The target was an ester cyclase from Nocardia.

Target sequence: MQQEQNKATFKLLHDVVGTGDTELISKTIHEITQPDAILNVPFPVDHPGAAGLEQIMRAFVTGYPDIKLDVVDMIAEGDKVVGRTVVTGTNDGAFLGRPATGKAVRYNEIFIMRFTDGRIAEVWGVADTLTQLIQLGVVTL

Starting nanobody, numbered sequentially along the chain: EVQLVESGGGLVQTGDSLRLSCAASGSDFSFESRAWFRQAPGKQRELVARVYREDRIFYADFAKVRFTISRDTAKQTVYLQMSSLRPEDTAVYYCAVNEKLRLYWGQGTQVTVSS

This is the structural model for those sequences.
Amino acid sequence: MQQEQNKATFKLLHDVVGTGDTELISKTIHEITQPDAILNVPFPVDHPGAAGLEQIMRAFVTGYPDIKLDVVDMIAEGDKVVGRTVVTGTNDGAFLGRPATGKAVRYNEIFIMRFTDGRIAEVWGVADTLTQLIQLGVVTL
Amino acid sequence: EVQLVESGGGLVQTGDSLRLSCAASGSDFSFESRAWFRQAPGKQRELVARVYREDRIFYADFAKVRFTISRDTAKQTVYLQMSSLRPEDTAVYYCAVNEKLRLYWGQGTQVTVSS
């Protein structure tokens, strides 16, 4: 029951970002995330908790107005959910201080979320940023 | 083979309107993301507007008020309606499509706005 609800919450976060509706994204993140949640994430954040998670998701929506976060696999054990997400989008806006490229991306992420009382309490994860940056033409191997 | 052909450019006066068209062929782009970019002399090519696969629309700040992007999926054609044109809108306008992580460009159509 609780593990299935935690998986549903993990998916809800990713689905709501894909709407591009910043009001809905903000409301949802603050409802499902502990205000003091710990964010061990590969993105710059200025705040812990829901505010930090919202900052990250807004940066992605700004850089990729058509972003989709397709959760393709989830495993739950105890109070944790691990999910693999395929990220797609078109870099039409500025992203992390770099100008838009107009190029599309498709890459994997893996994130672990720990839940308390049905809300996100801690996040760890990695994103295939190398593939992303190659697709944007920022990095050439 | 993918082909994008822009048309509708020309010389116009400040305050005029102009409608650009871009027809796509060589693949089925009926639902692909379609965009307009522009490049003024000596400047980098910049996004003007995009219509995404789900029909959401994105405009660059300079275009939000004066330009409208639309498409006719049956004709595989994307349009840019430009109004209240100004001399700083003078540029070559390119249409673009993203397909399978590739960005394809048309040859461009010149828009010149005289004072």

All structures and binding effects here were computed rather than measured, and may be mistaken.

The first mutant combined Y52F, R56M and L103W, and its predicted binding was far weaker than that of the starting design. In the binder's CDR2, Tyr52 had hydrogen-bonded to target Asp92 and Arg56 to the backbone of target Pro65, while Leu103 in CDR3 only grazed the target. Phenylalanine and methionine cannot make those side-chain bonds, which may explain why no reliable complex emerged. The starting design was kept.

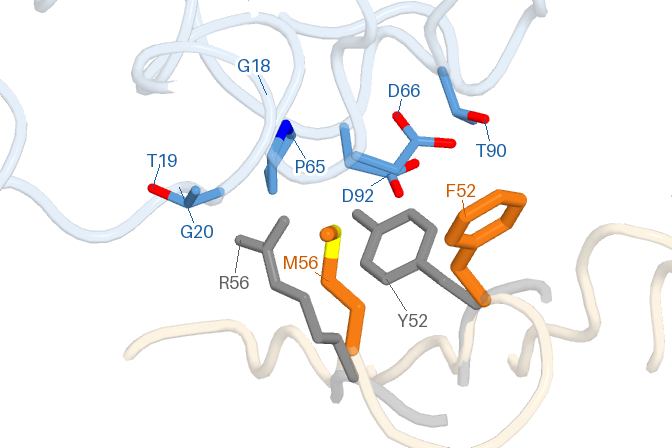
R56M and Y52F near target Pro65, Asp66 and Asp92, with old side chains gray, new ones orange and target residues blue. Only one of the repeated predictions is pictured each time, with dashes for its possible hydrogen bonds; the text follows the consensus of the predictions, so the two can differ.

With Y52H and F58L, both in CDR2, the design ranked higher. His52 hydrogen-bonded to target Asp66 instead of Asp92, and Leu58 lay against target Pro65 and Asp66, where phenylalanine had met Pro65 and Asp92. Binder Gln44 gained contact with target Pro99, and binder Leu103 settled against target Gly102 and Lys103, although binder Arg50 lost a bond to the Gly102 backbone. The smaller side chains may have let the nanobody seat differently. This became the best design so far.

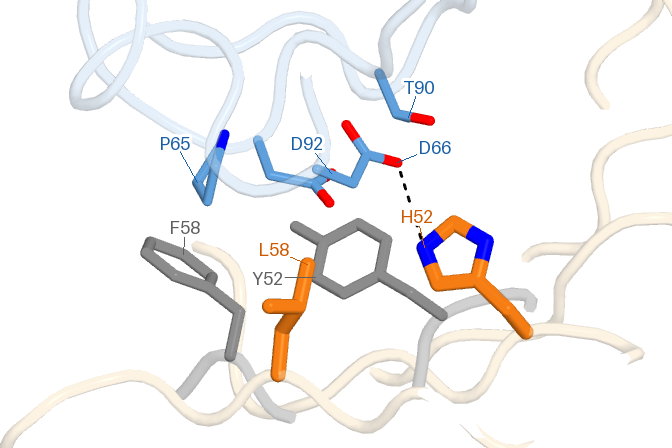
Y52H and F58L beside target Pro65, Asp66 and Asp92.

Pairing R50I with L103E had a strongly negative predicted effect. Arg50, in the binder's CDR2, had formed a salt bridge with target Asp92, which isoleucine cannot do. Glutamate put a charge where leucine had rested on target Gly102 and Lys103. Any attraction to that lysine was apparently insufficient, as the mutant had no dependable binding pose.

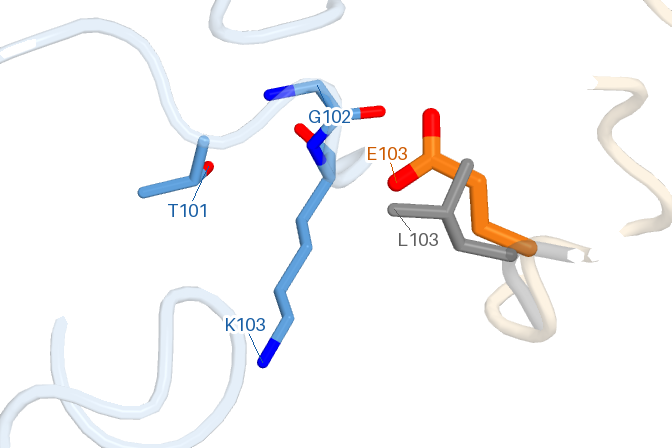
L103E with target Thr101, Gly102 and Lys103.

Predicted affinity decreased sharply with R56K and N98I, and the complex could not be modelled with confidence. Lysine kept the charge of binder Arg56, close to the likewise positive target Lys68, but may not have reproduced its bond to the Pro65 backbone. In CDR3, isoleucine removed the amide with which Asn98 had bonded to the backbone of target Gly102.

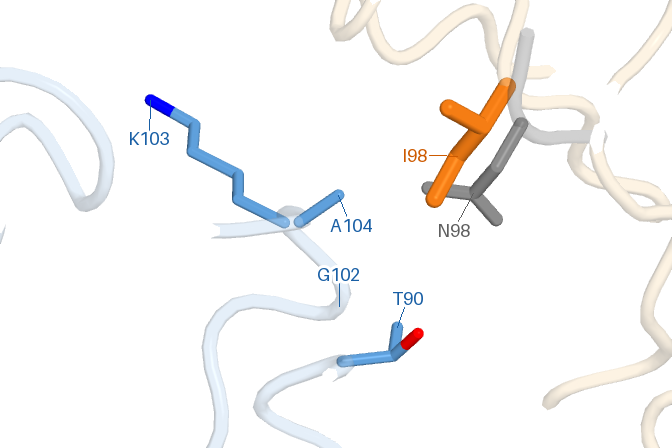
N98I with target Gly102, Lys103 and Ala104.

The mutant carrying R56Y and L58M was predicted to bind much worse. Tyrosine removed the like charge near target Lys68, but also the arginine that had bonded to Pro65 and leaned on Asp66. Methionine offered a longer, more flexible chain to those same two target residues. With no trustworthy pose, the effects could not be separated.

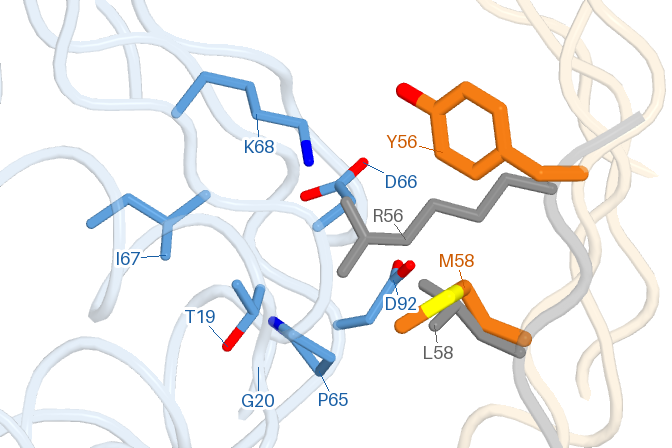
R56Y and L58M near target Pro65, Asp66 and Lys68.

L58Y, N98A and L101K together ranked far lower, leaving the binder's placement uncertain. Tyrosine added bulk beside target Pro65, and alanine could not supply the side-chain bond to target Gly102. In CDR3, Leu101 had covered target Ala104, Val105 and Gln135, a partly nonpolar patch that would probably accept a charged lysine poorly.

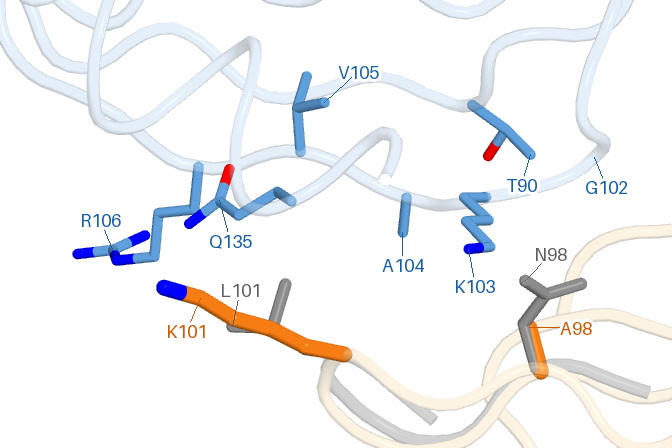
L101K and N98A near target Gly102, Ala104, Val105 and Gln135.

For R50E, L58M and L101Y, the predicted effect was again strongly negative. Glutamate would face target Asp92 with the same charge, turning a salt bridge into likely repulsion. The other replacements altered the shapes presented to target Pro65 and to Ala104 and Val105, but no convincing pose was found in which to judge them.

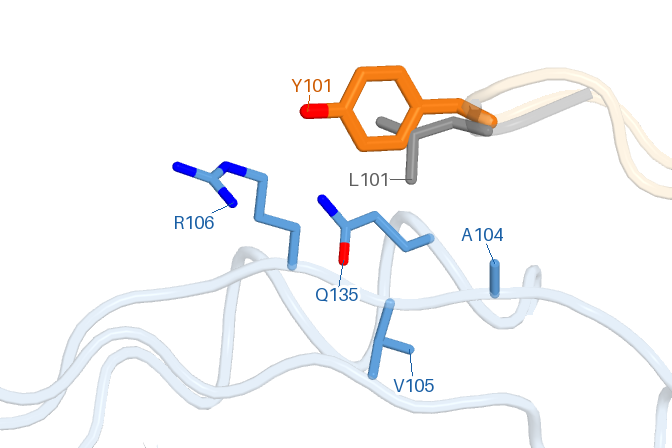
L101Y with target Ala104, Val105 and Gln135.

Predicted binding was weaker with R56H, L58N and L103V. His56 made no lasting contact where arginine had bonded to target Pro65, and Asn58 only brushed Pro65 and Asp66. The shorter Val103 still met target Lys103 but no longer Gly102. Contact thus thinned in both CDR2 and CDR3, which plausibly accounted for the decline.

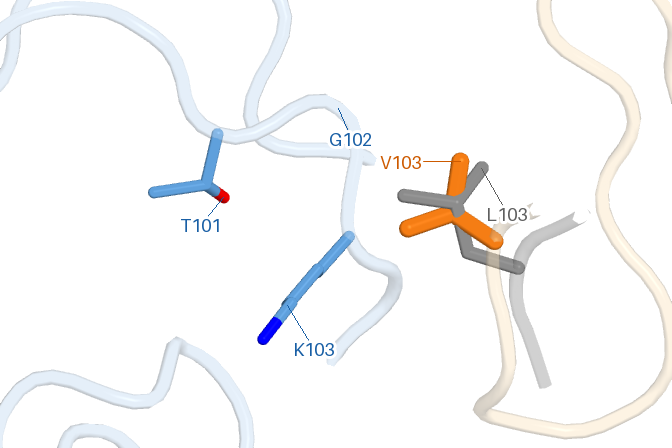
L103V beside target Gly102 and Lys103.

A mutant with R50Q, R56Y and L101A ranked much lower and gave no reliable complex. Glutamine can donate hydrogen bonds but lacks the charge to pair with target Asp92. Tyrosine again displaced the arginine that had bonded to target Pro65, and alanine probably left much of the target's Ala104 and Val105 uncovered. The design with His52 and Leu58 remained the best so far.

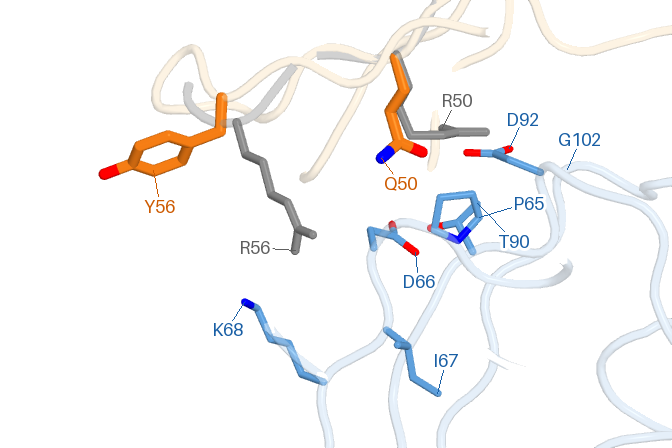
R56Y and R50Q near target Pro65, Asp66 and Asp92.

Predicted affinity increased with S30P, R102D and L103I. Binder positions 30, in CDR1, and 102, in CDR3, had no steady contact with the target before or after. Ile103 met target Gly102 and Lys103 as leucine had, while binder Arg50 regained its bond to the Gly102 backbone. Proline and the branched isoleucine may have steadied the loops, or the charge reversal may have helped near target Lys103, but the contacts did not single out a cause. All three were carried forward in the new best design so far.

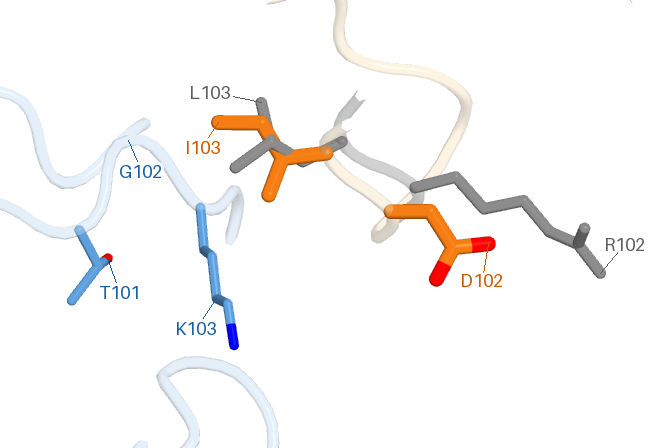
L103I and R102D near target Thr101, Gly102 and Lys103.

L101H with I103L was predicted to bind far worse. His101 formed a hydrogen bond to the backbone of target Ala104 and still touched Gln135, but gave up leucine's packing on Ala104 and Val105. Leu103 kept the same partners as isoleucine. Elsewhere, binder Phe37 lost contact with target Gly102, and binder Arg50 lost its packing on Asp92 and its bond to Gly102. The new hydrogen bond apparently did not offset this wider loosening.

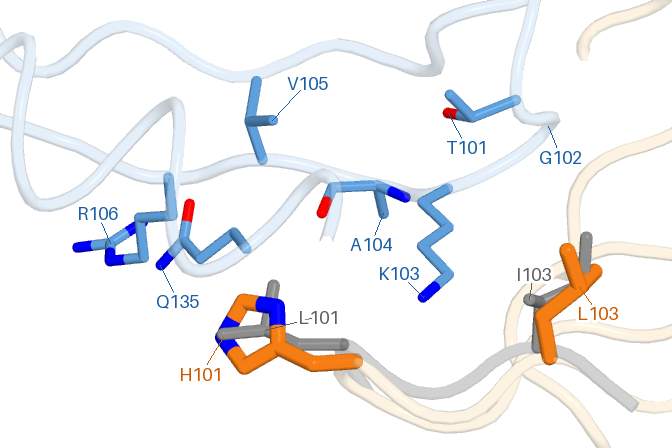
L101H and I103L along target Gly102, Lys103, Ala104 and Val105.

Combining R50I, H52Y and R56N made predicted binding much weaker, with no credible pose. Isoleucine removed both the salt bridge to target Asp92 and the bond to the Gly102 backbone. Tyrosine could in principle still bond to target Asp66 as histidine had, while the short asparagine might not reach that residue as Arg56 did. Losing binder Arg50 seemed the likeliest cause.

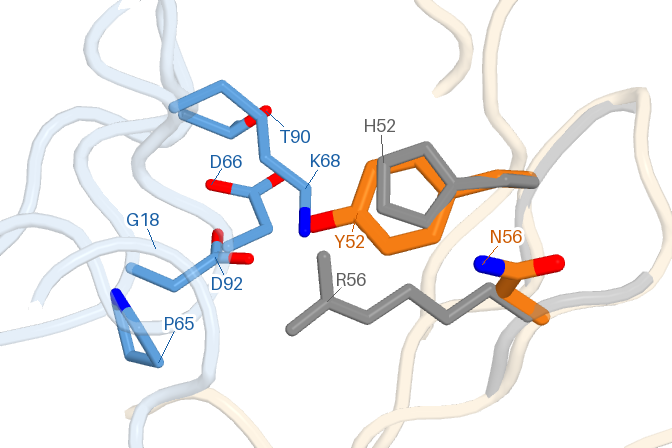
R56N and H52Y near target Pro65, Asp66 and Lys68.

The replacements L58F, N98S and L101N produced a large decrease in predicted affinity, and the binding geometry was unresolved. Phenylalanine restored the starting residue beside target Pro65. Serine, though polar, may have been too short to reach the backbone of target Gly102, and asparagine offered an amide where leucine had given Ala104 and Val105 a nonpolar surface.

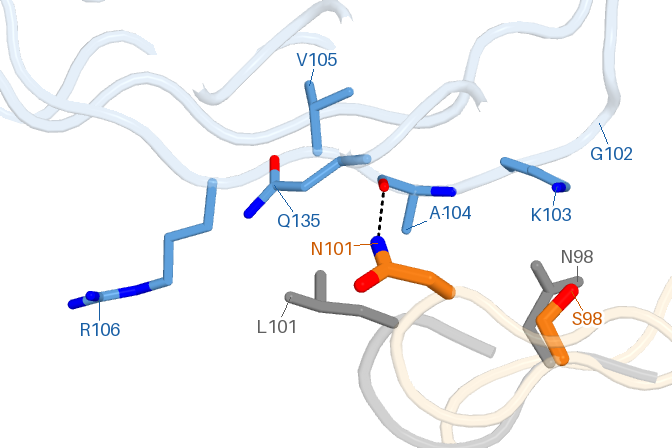
L101N and N98S near target Gly102, Ala104 and Val105.

With R50S, H52F and K100R, the mutant ranked far below the best design so far and could not be placed reliably. Serine could not form the salt bridge to target Asp92, nor phenylalanine the hydrogen bond to target Asp66, so CDR2 lost its polar links to both aspartates. Binder Lys100 in CDR3 had only skimmed target Ala104, making that conservative replacement a less likely cause.

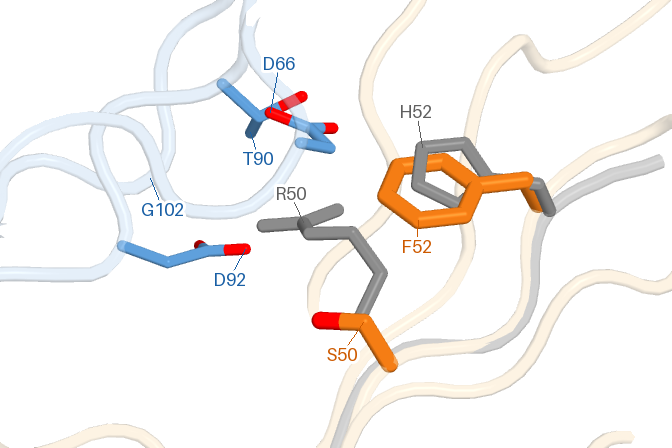
H52F and R50S with target Asp66, Thr90 and Asp92.

The predicted effect of R50K and N98L was strongly negative, again without a dependable pose. Lysine preserved the positive charge but not arginine's flat, branched end, which had engaged both Asp92 and the Gly102 backbone on the target. Leucine resembles asparagine in shape but cannot make its hydrogen bond to Gly102. Whether lysine alone would be tolerated remained open.

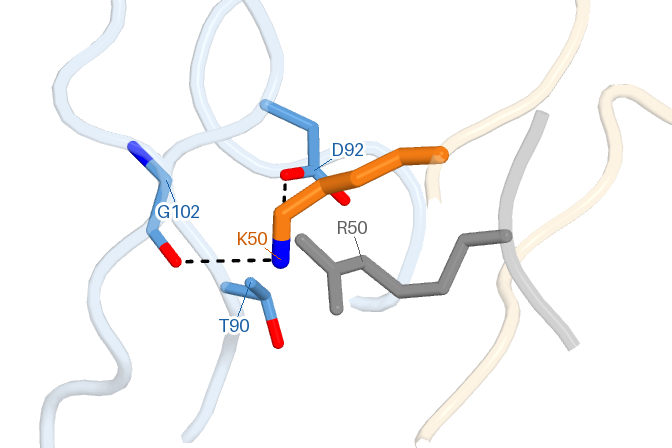
R50K with target Thr90, Asp92 and Gly102.

The mutant with H52Y and L58N was predicted to bind better. Tyr52 kept histidine's hydrogen bond and packing with target Asp66, whereas in the starting design it had bonded to Asp92. Asn58 only lightly touched target Pro65 and Asp92. Binder Arg56 no longer sat against target Asp66 or near Lys68, and binder Arg50 lost its bond to Gly102. Relief of charge repulsion may have helped, but the contacts did not clearly explain the gain. Each replacement had also appeared in a lower-ranked mutant, so context seemed to matter. Both were kept.

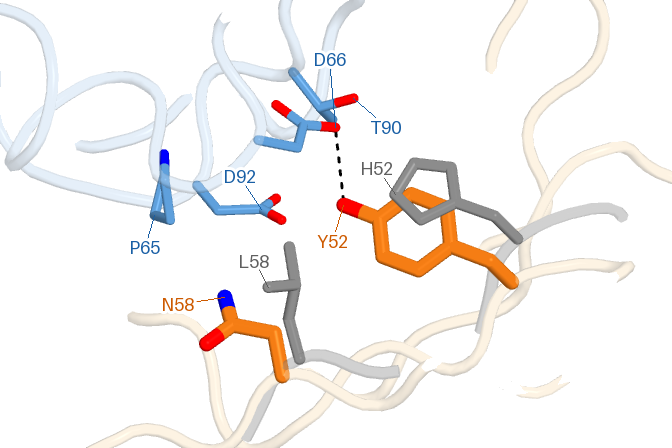
H52Y and L58N beside target Pro65, Asp66 and Asp92.

That mutant was the best design overall. It carried S30P, F58N, R102D and L103I relative to the start, ranked far higher, and had a confidently predicted interface.

Final sequence: EVQLVESGGGLVQTGDSLRLSCAASGSDFPFESRAWFRQAPGKQRELVARVYREDRINYADFAKVRFTISRDTAKQTVYLQMSSLRPEDTAVYYCAVNEKLDIYWGQGTQVTVSS

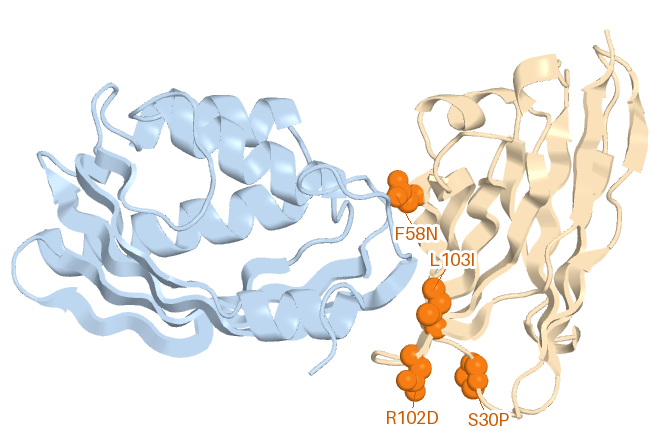
The whole final complex, with the target pale blue, the binder pale orange and side chains that differ from the start as orange spheres.

For this target, the predictions favored polar partners for two loop aspartates and an exposed backbone. Binder Arg50 formed a salt bridge with target Asp92, tyrosine or histidine at binder position 52 bonded to target Asp66, and binder Asn98 bonded to the backbone of target Gly102. Medium-sized nonpolar side chains suited the adjoining strand, with binder Leu101 on target Ala104 and Val105, and binder Ile103 on target Gly102 and Lys103. The framework added contacts from Phe37, Gln44 and Leu47 to target Gly102, Pro99 and Asp92, respectively. Binder position 58 did not need a large ring, as leucine and asparagine each appeared in a higher-ranked design.

The predictions argued against replacing binder Arg50, Asn98 or Leu101, putting phenylalanine at position 52, or placing tryptophan, glutamate or valine at position 103. Every mutant that replaced binder Arg56 also ranked lower, although that residue made no notable contact in the final complex. Because replacements were always tested in groups, these preferences are inferences from recurring patterns rather than isolated effects.